# Mutating a minibinder against a Streptomyces repeat protein

The target is a tetratricopeptide repeat protein, or possibly one domain of it, from an unclassified Streptomyces.

Target sequence: MHTSRRRRGLFAESIQAWHSALEAATALDDPSLAAHTRRRLAVALAQAGRYEEALPHSADARSHFGEHGDTSGLTRTQHAIAEVHVRLNAYESALPHFAEALDGYRQLGDQVGEFNILNGTGWALARLGRYAEVADYCRQALPLLQHHGDGEGQAAAWDTLGHIARHTGRAERALHAYGQALLHFQSIGNANREADTWSKLGDIHGERGEDAPARAA

Starting binder sequence: MDDISSLFSFFRRFGPDLAALLDKIFTTVDNKDNKRFLFEMFASIGNDGPDEDDIKLLKRFFEALR

All structures here are computer models, and the effects on binding are estimated from them without any experimental test.

## Step 1: Arg60Leu

Arg60, in the binder's fourth helix, forms a salt bridge with target Asp30 and rests against target Leu33. The mutation Arg60Leu is predicted to be very harmful, and the variant has no reliable bound model. Leucine could in principle suit a greasy neighbor such as Leu33, but it cannot pair with a carboxylate. The missing charge is therefore a likely cause, and the starting design is kept.

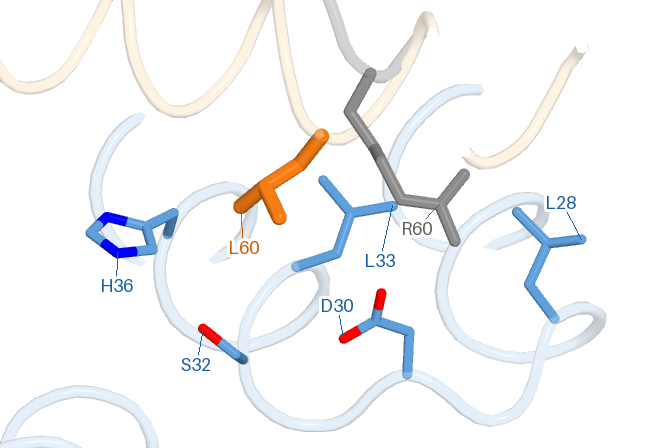
Arg60Leu near target Asp30 and Leu33, with the old side chain in gray, the new one in orange and target residues in blue. Each close-up shows one of several predicted models, with close polar atoms joined by dashes; the discussion ignores those that don't recur across predictions.

## Step 2: Asp54Asn and Arg60Tyr

This step pairs Arg60Tyr with Asp54Asn in the same helix, where the aspartate forms salt bridges with target Arg39 and Arg40. Computed binding drops sharply from that of the starting design, and the binder's placement becomes uncertain. Both replacements can make hydrogen bonds, but neither is charged. Lost ion pairs plausibly explain the result, although the blame cannot be divided between the mutations.

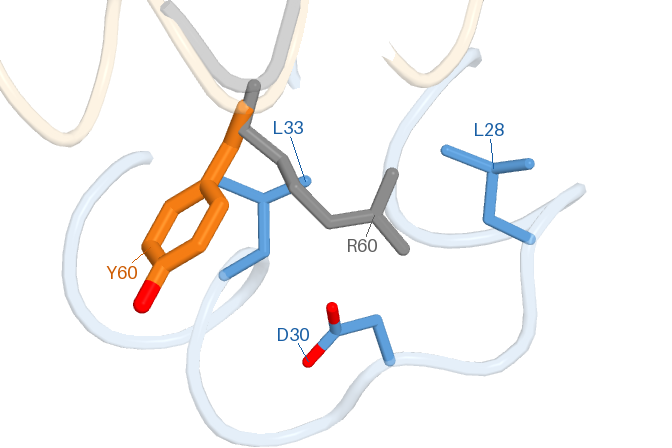
Arg60Tyr with target Leu28, Asp30 and Leu33.

## Step 3: Phe37Lys and Glu40Pro

Both mutations lie in the binder's third helix. Phe37 covers target Ala17, Ser20 and Ala21, while Glu40 touches target Glu13 despite their like charges. Together, Phe37Lys and Glu40Pro are predicted to weaken binding greatly, leaving no trustworthy model of the complex. Lysine brings a charge to a largely nonpolar patch, and proline lacks the backbone NH needed for helical hydrogen bonding. Either could be responsible.

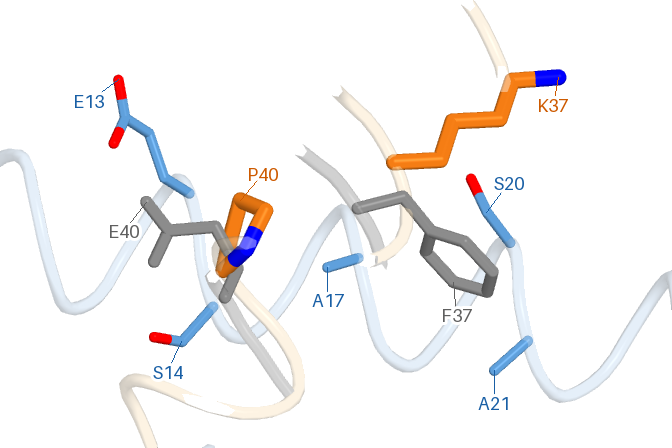
Phe37Lys and Glu40Pro with target Glu13, Ser14, Ala17, Ser20 and Ala21.

## Step 4: Phe37Glu and Glu40Pro

Here Phe37Glu replaces the ring over the target's alanines, and Glu40Pro again replaces the acid beside target Glu13. Computed binding falls far below that of the starting design, with no dependable binding geometry. Reversing the charge at position 37 brings no rescue. The patch may dislike either charge, or the proline common to both variants may be damaging enough alone.

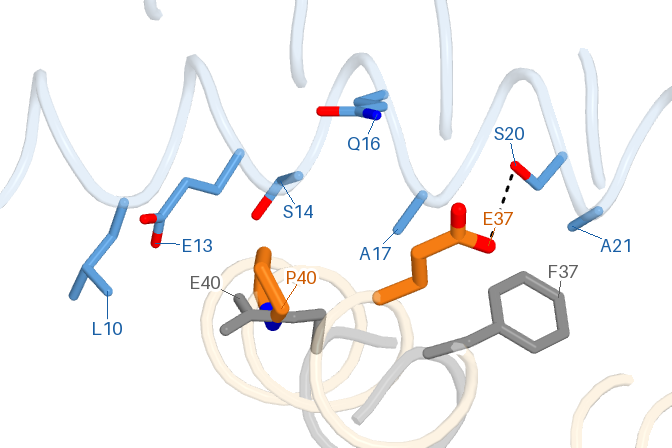
Phe37Glu and Glu40Pro with nearby target residues, including Glu13, Ala17, Ser20 and Ala21.

## Step 5: Phe37Trp

Phe37Trp alone puts a larger aromatic side chain where phenylalanine meets target Ala17, Ser20 and Ala21. The mutation is predicted to be helpful, and this variant becomes the best design so far. Tryptophan keeps those contacts and also reaches target Ala24. Small target side chains leave room for a hydrophobic partner, and the added coverage may contribute, though this does not establish that size is what matters.

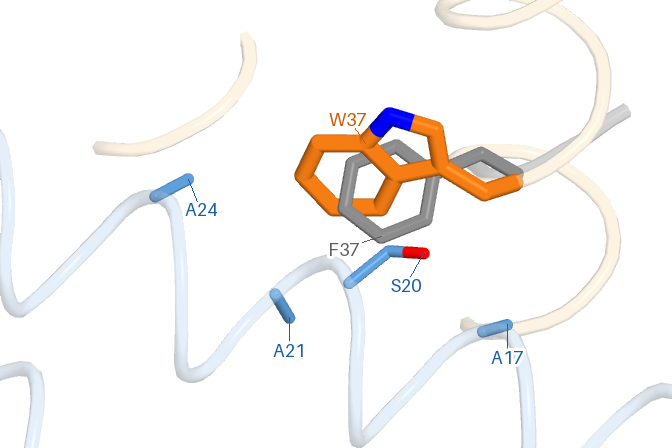
Phe37Trp with target Ala17, Ser20, Ala21 and Ala24.

## Step 6: Arg60Gln

In the Trp37 design, Arg60 still pairs with target Asp30 and leans on target Leu33. With Arg60Gln, computed binding goes down, and the mutation is not kept. Glutamine preserves the contact with Leu33 but loses the salt bridge. This separates the arginine's roles and suggests that packing alone does not replace its charge.

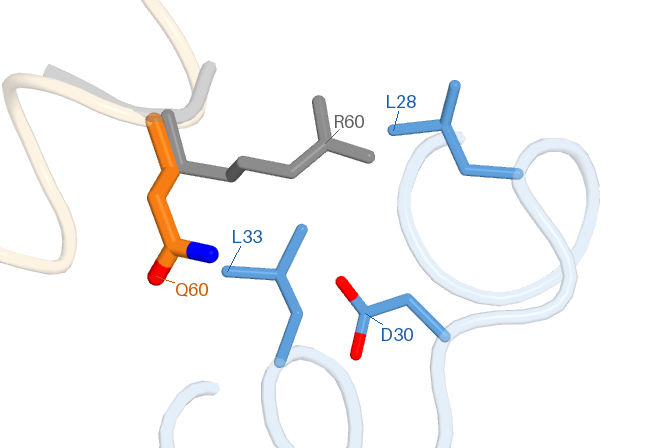
Arg60Gln with target Leu28, Asp30 and Leu33.

## Step 7: Glu40Ser and Arg60Gln

Glu40Ser shortens a side chain that touches target Glu13 and Ala17, while Arg60Gln again replaces the partner of target Asp30. The pair is predicted to be very harmful relative to the Trp37 design, and no convincing complex emerges. Because Arg60Gln alone costs less, Glu40Ser appears to add damage, at least in this background. Glutamate's packing, or its greater tendency to form a helix, may outweigh the repulsion from Glu13.

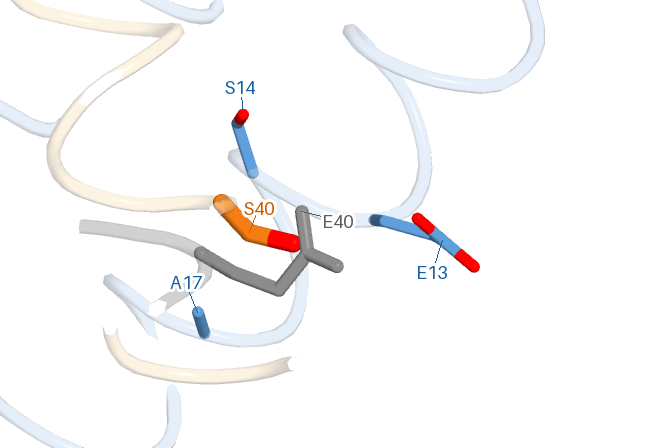
Glu40Ser with target Glu13, Ser14 and Ala17.

## Step 8: Trp37Leu

Trp37 spans target Ala17, Ser20, Ala21 and Ala24, and Trp37Leu substitutes a smaller, aliphatic side chain. This is predicted to strengthen binding, so Leu37 is carried forward.

Leucine touches only Ala17 and Ser20. Elsewhere, binder Asp53 gains a salt bridge with target Arg76, while binder Leu57 loses contact with target Leu33 and binder Phe61 with target Ala24. The binder may settle a little differently, and leucine suits a helix well, but the contacts give no clear explanation. Side-chain size alone does not account for the order at this position.

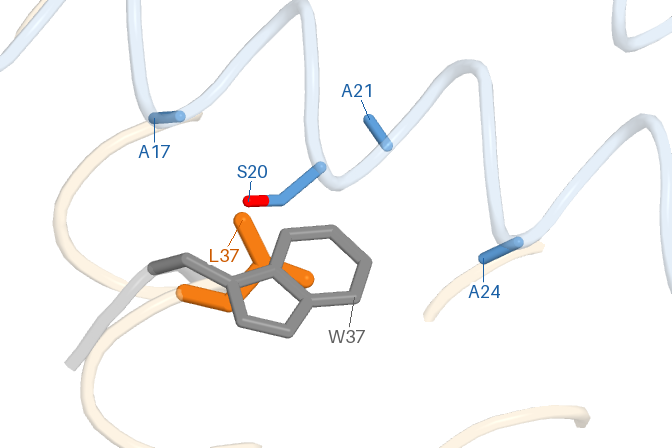
Trp37Leu with target Ala17, Ser20, Ala21 and Ala24.

## Step 9: Asp51Thr

Asp51, in the loop before the binder's fourth helix, forms salt bridges with target Arg39 and Arg76 and also lies against Arg76. Asp51Thr is predicted to be harmless but no improvement on the Leu37 design, so aspartate stays. Threonine still touches Arg76, and binder Leu57 regains target Leu33. The salt bridges from position 51 disappear, as does that between binder Asp53 and Arg76. These ion pairs may be worth little, perhaps because water competes for them.

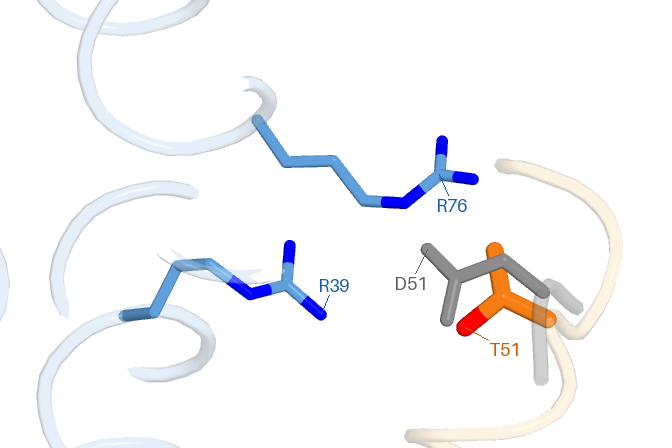
Asp51Thr with target Arg39 and Arg76.

## Step 10: Asp53Ala and Phe61His

Asp53Ala and Phe61His both alter the binder's fourth helix. Asp53 touches target His36, hydrogen-bonds to Ser72 and pairs with Arg76, while sitting near the like-charged Asp70. Phe61 contacts target Ala21, Ala25 and Leu33.

Computed binding goes down steeply, and the variant cannot be placed reliably on the target. Alanine gives up the polar interactions, and histidine brings a more polar ring to a hydrophobic surface. Either change could matter, and this step does not separate them.

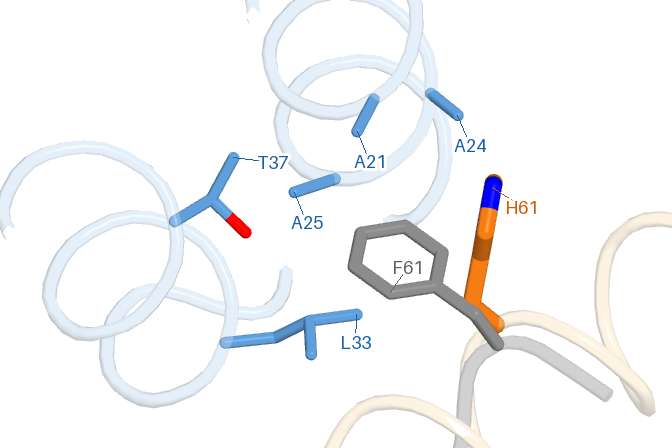
Phe61His, with the variant laid onto the earlier design's pose, beside target Ala21, Ala24, Ala25, Leu33 and Thr37.

## Step 11: Leu57Met

Leu57, in the binder's fourth helix, rests against target Trp18. Leu57Met leaves computed binding essentially unchanged, and leucine is retained. The flexible methionine touches Trp18 and also reaches target Leu33 and His36. Either hydrophobic side chain seems adequate here, and the extra contacts bring no evident benefit.

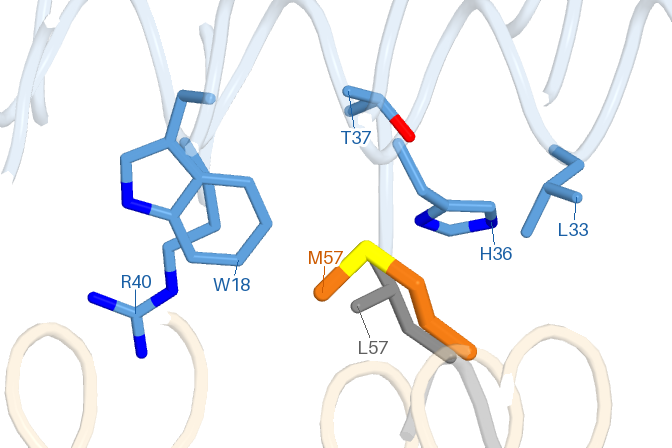
Leu57Met with target Trp18, Leu33, His36, Thr37 and Arg40.

## Step 12: Ile45Trp

Ile45, in the binder's third helix, fits against target Trp18 and Arg40. Ile45Trp is predicted to weaken binding severely and is discarded.

Despite its size, tryptophan only grazes those residues, and binder Asp48 loses its salt bridge with Arg40. New contacts appear from binder Leu37 to target Ala21 and from binder Asp54 to target Arg40, along with a hydrogen bond from binder Arg60 to target Ser32, but they do not compensate. The rigid indole probably cannot fit the space that isoleucine fills.

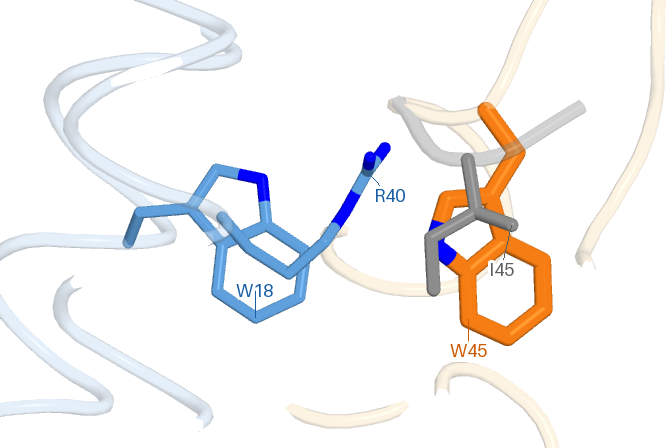
Ile45Trp with target Trp18 and Arg40.

## Step 13: Asp48Ser and Glu52Pro

Asp48 ends the binder's third helix and forms a salt bridge with target Arg40, while Glu52, in the following loop, has no persistent target contact. With Asp48Ser and Glu52Pro together, computed binding goes up, making this the best design so far.

Ser48 hydrogen-bonds to Arg40, as does the backbone of binder Gly49, and Pro52 lies against target Arg76. Binder Asp54 loses its salt bridge with target Arg39. Serine may let the backbone approach Arg40, and proline may stiffen the loop just ahead of the next helix. Neither mutation is tested alone, so the credit belongs to the pair.

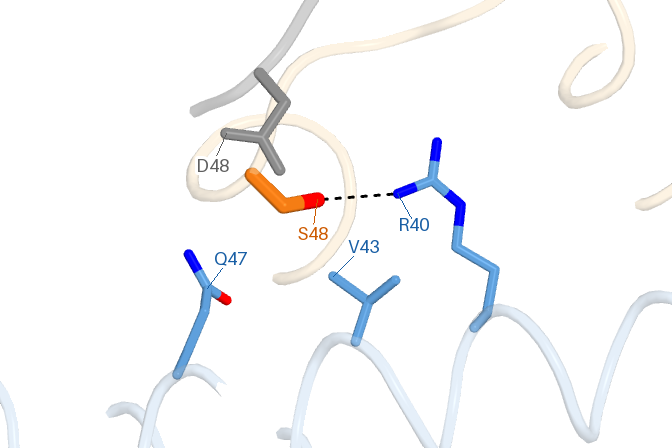
Asp48Ser with target Arg40, Val43 and Gln47.

## Step 14: Arg60Lys

In the design carrying Leu37, Ser48 and Pro52, Arg60Lys alters the residue that pairs with target Asp30 and touches Leu33. The predicted effect on binding is neutral, and arginine stays. Lysine preserves both interactions, and binder Arg36 gains a salt bridge with target Glu13. Taken with the leucine and glutamine results, this suggests that position 60 needs a positive charge on a long side chain.

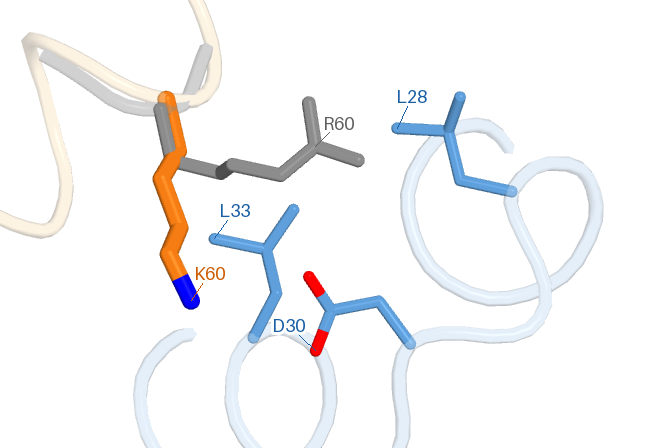
Arg60Lys with target Leu28, Asp30 and Leu33.

## Step 15: Asp53Ser

Asp53Ser replaces the acid that contacts target His36, Ser72 and Arg76 and lies close to Asp70. It is predicted to be harmless, with no gain, and is not adopted. Serine trades those interactions for a hydrogen bond to target Arg39, and relief of the repulsion from Asp70 may offset the losses. This tolerance casts some suspicion on Phe61His in step 10, although serine can make a hydrogen bond that alanine cannot.

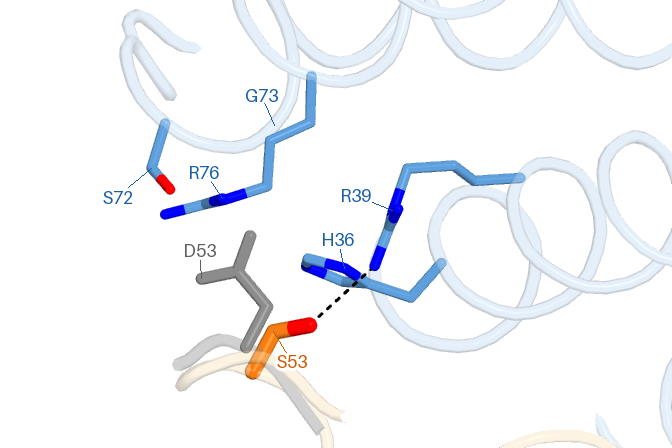
Asp53Ser with target His36, Arg39, Ser72, Gly73 and Arg76.

## Step 16: Ile25Val

Ile25 belongs to the binder's second helix and makes no lasting contact with the target. After Ile25Val, computed binding is about the same, so isoleucine remains. Valine also stays clear of the target, and losing a methylene group away from the interface probably disturbs little.

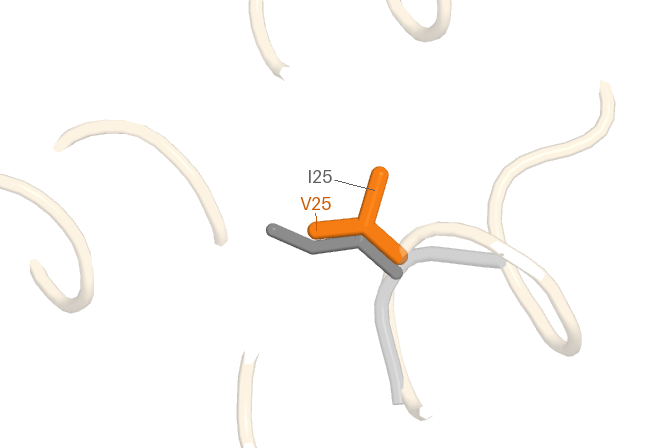
Ile25Val, with no target residue close enough to be drawn.

## The final design and what the target favors

The best design overall comes from step 13 and carries Phe37Leu, Asp48Ser and Glu52Pro. Its interface is modeled with confidence, and it is predicted to bind far better than the starting design.

Final binder sequence: MDDISSLFSFFRRFGPDLAALLDKIFTTVDNKDNKRLLFEMFASIGNSGPDPDDIKLLKRFFEALR

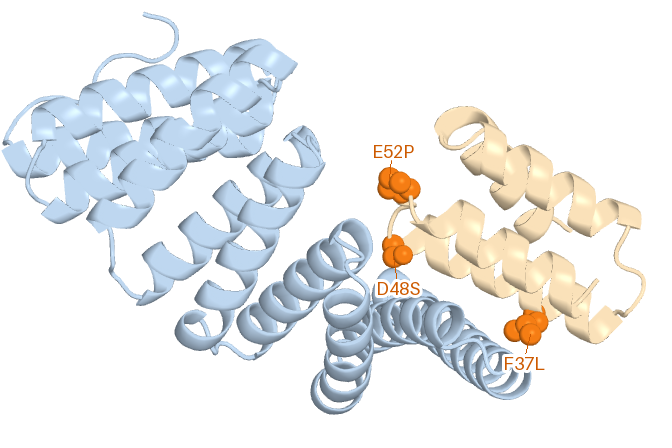
The whole final complex, with the target in pale blue, the binder in pale orange and the side chains that differ from the start as orange spheres.

The predictions favor a well-fitted hydrophobic center. Binder Met41, Ile45 and Leu57 gather around target Trp18, to which binder Ser44 hydrogen-bonds. Position 45 prefers isoleucine to tryptophan, while position 57 accepts leucine or methionine. Leucine does best of the residues tried at position 37, against target Ala17 and Ser20, and binder Phe61 covers the nonpolar surface around target Ala21, Ala25 and Leu33.

Around this center, the models favor arginine or lysine at binder position 60, facing target Asp30. Target Arg40 is met by the acids at binder positions 51 and 54 and by hydrogen bonds from Ser48 and the Gly49 backbone, with Pro52 against target Arg76. Positions 51 and 53 can each take a small, neutral polar residue.

The clearest things to avoid are an uncharged residue at position 60 and a bulky ring at position 45. Charge at 37, proline or serine at 40, asparagine at 54, and alanine at 53 with histidine at 61 also warrant caution, although each is seen only in a double mutant.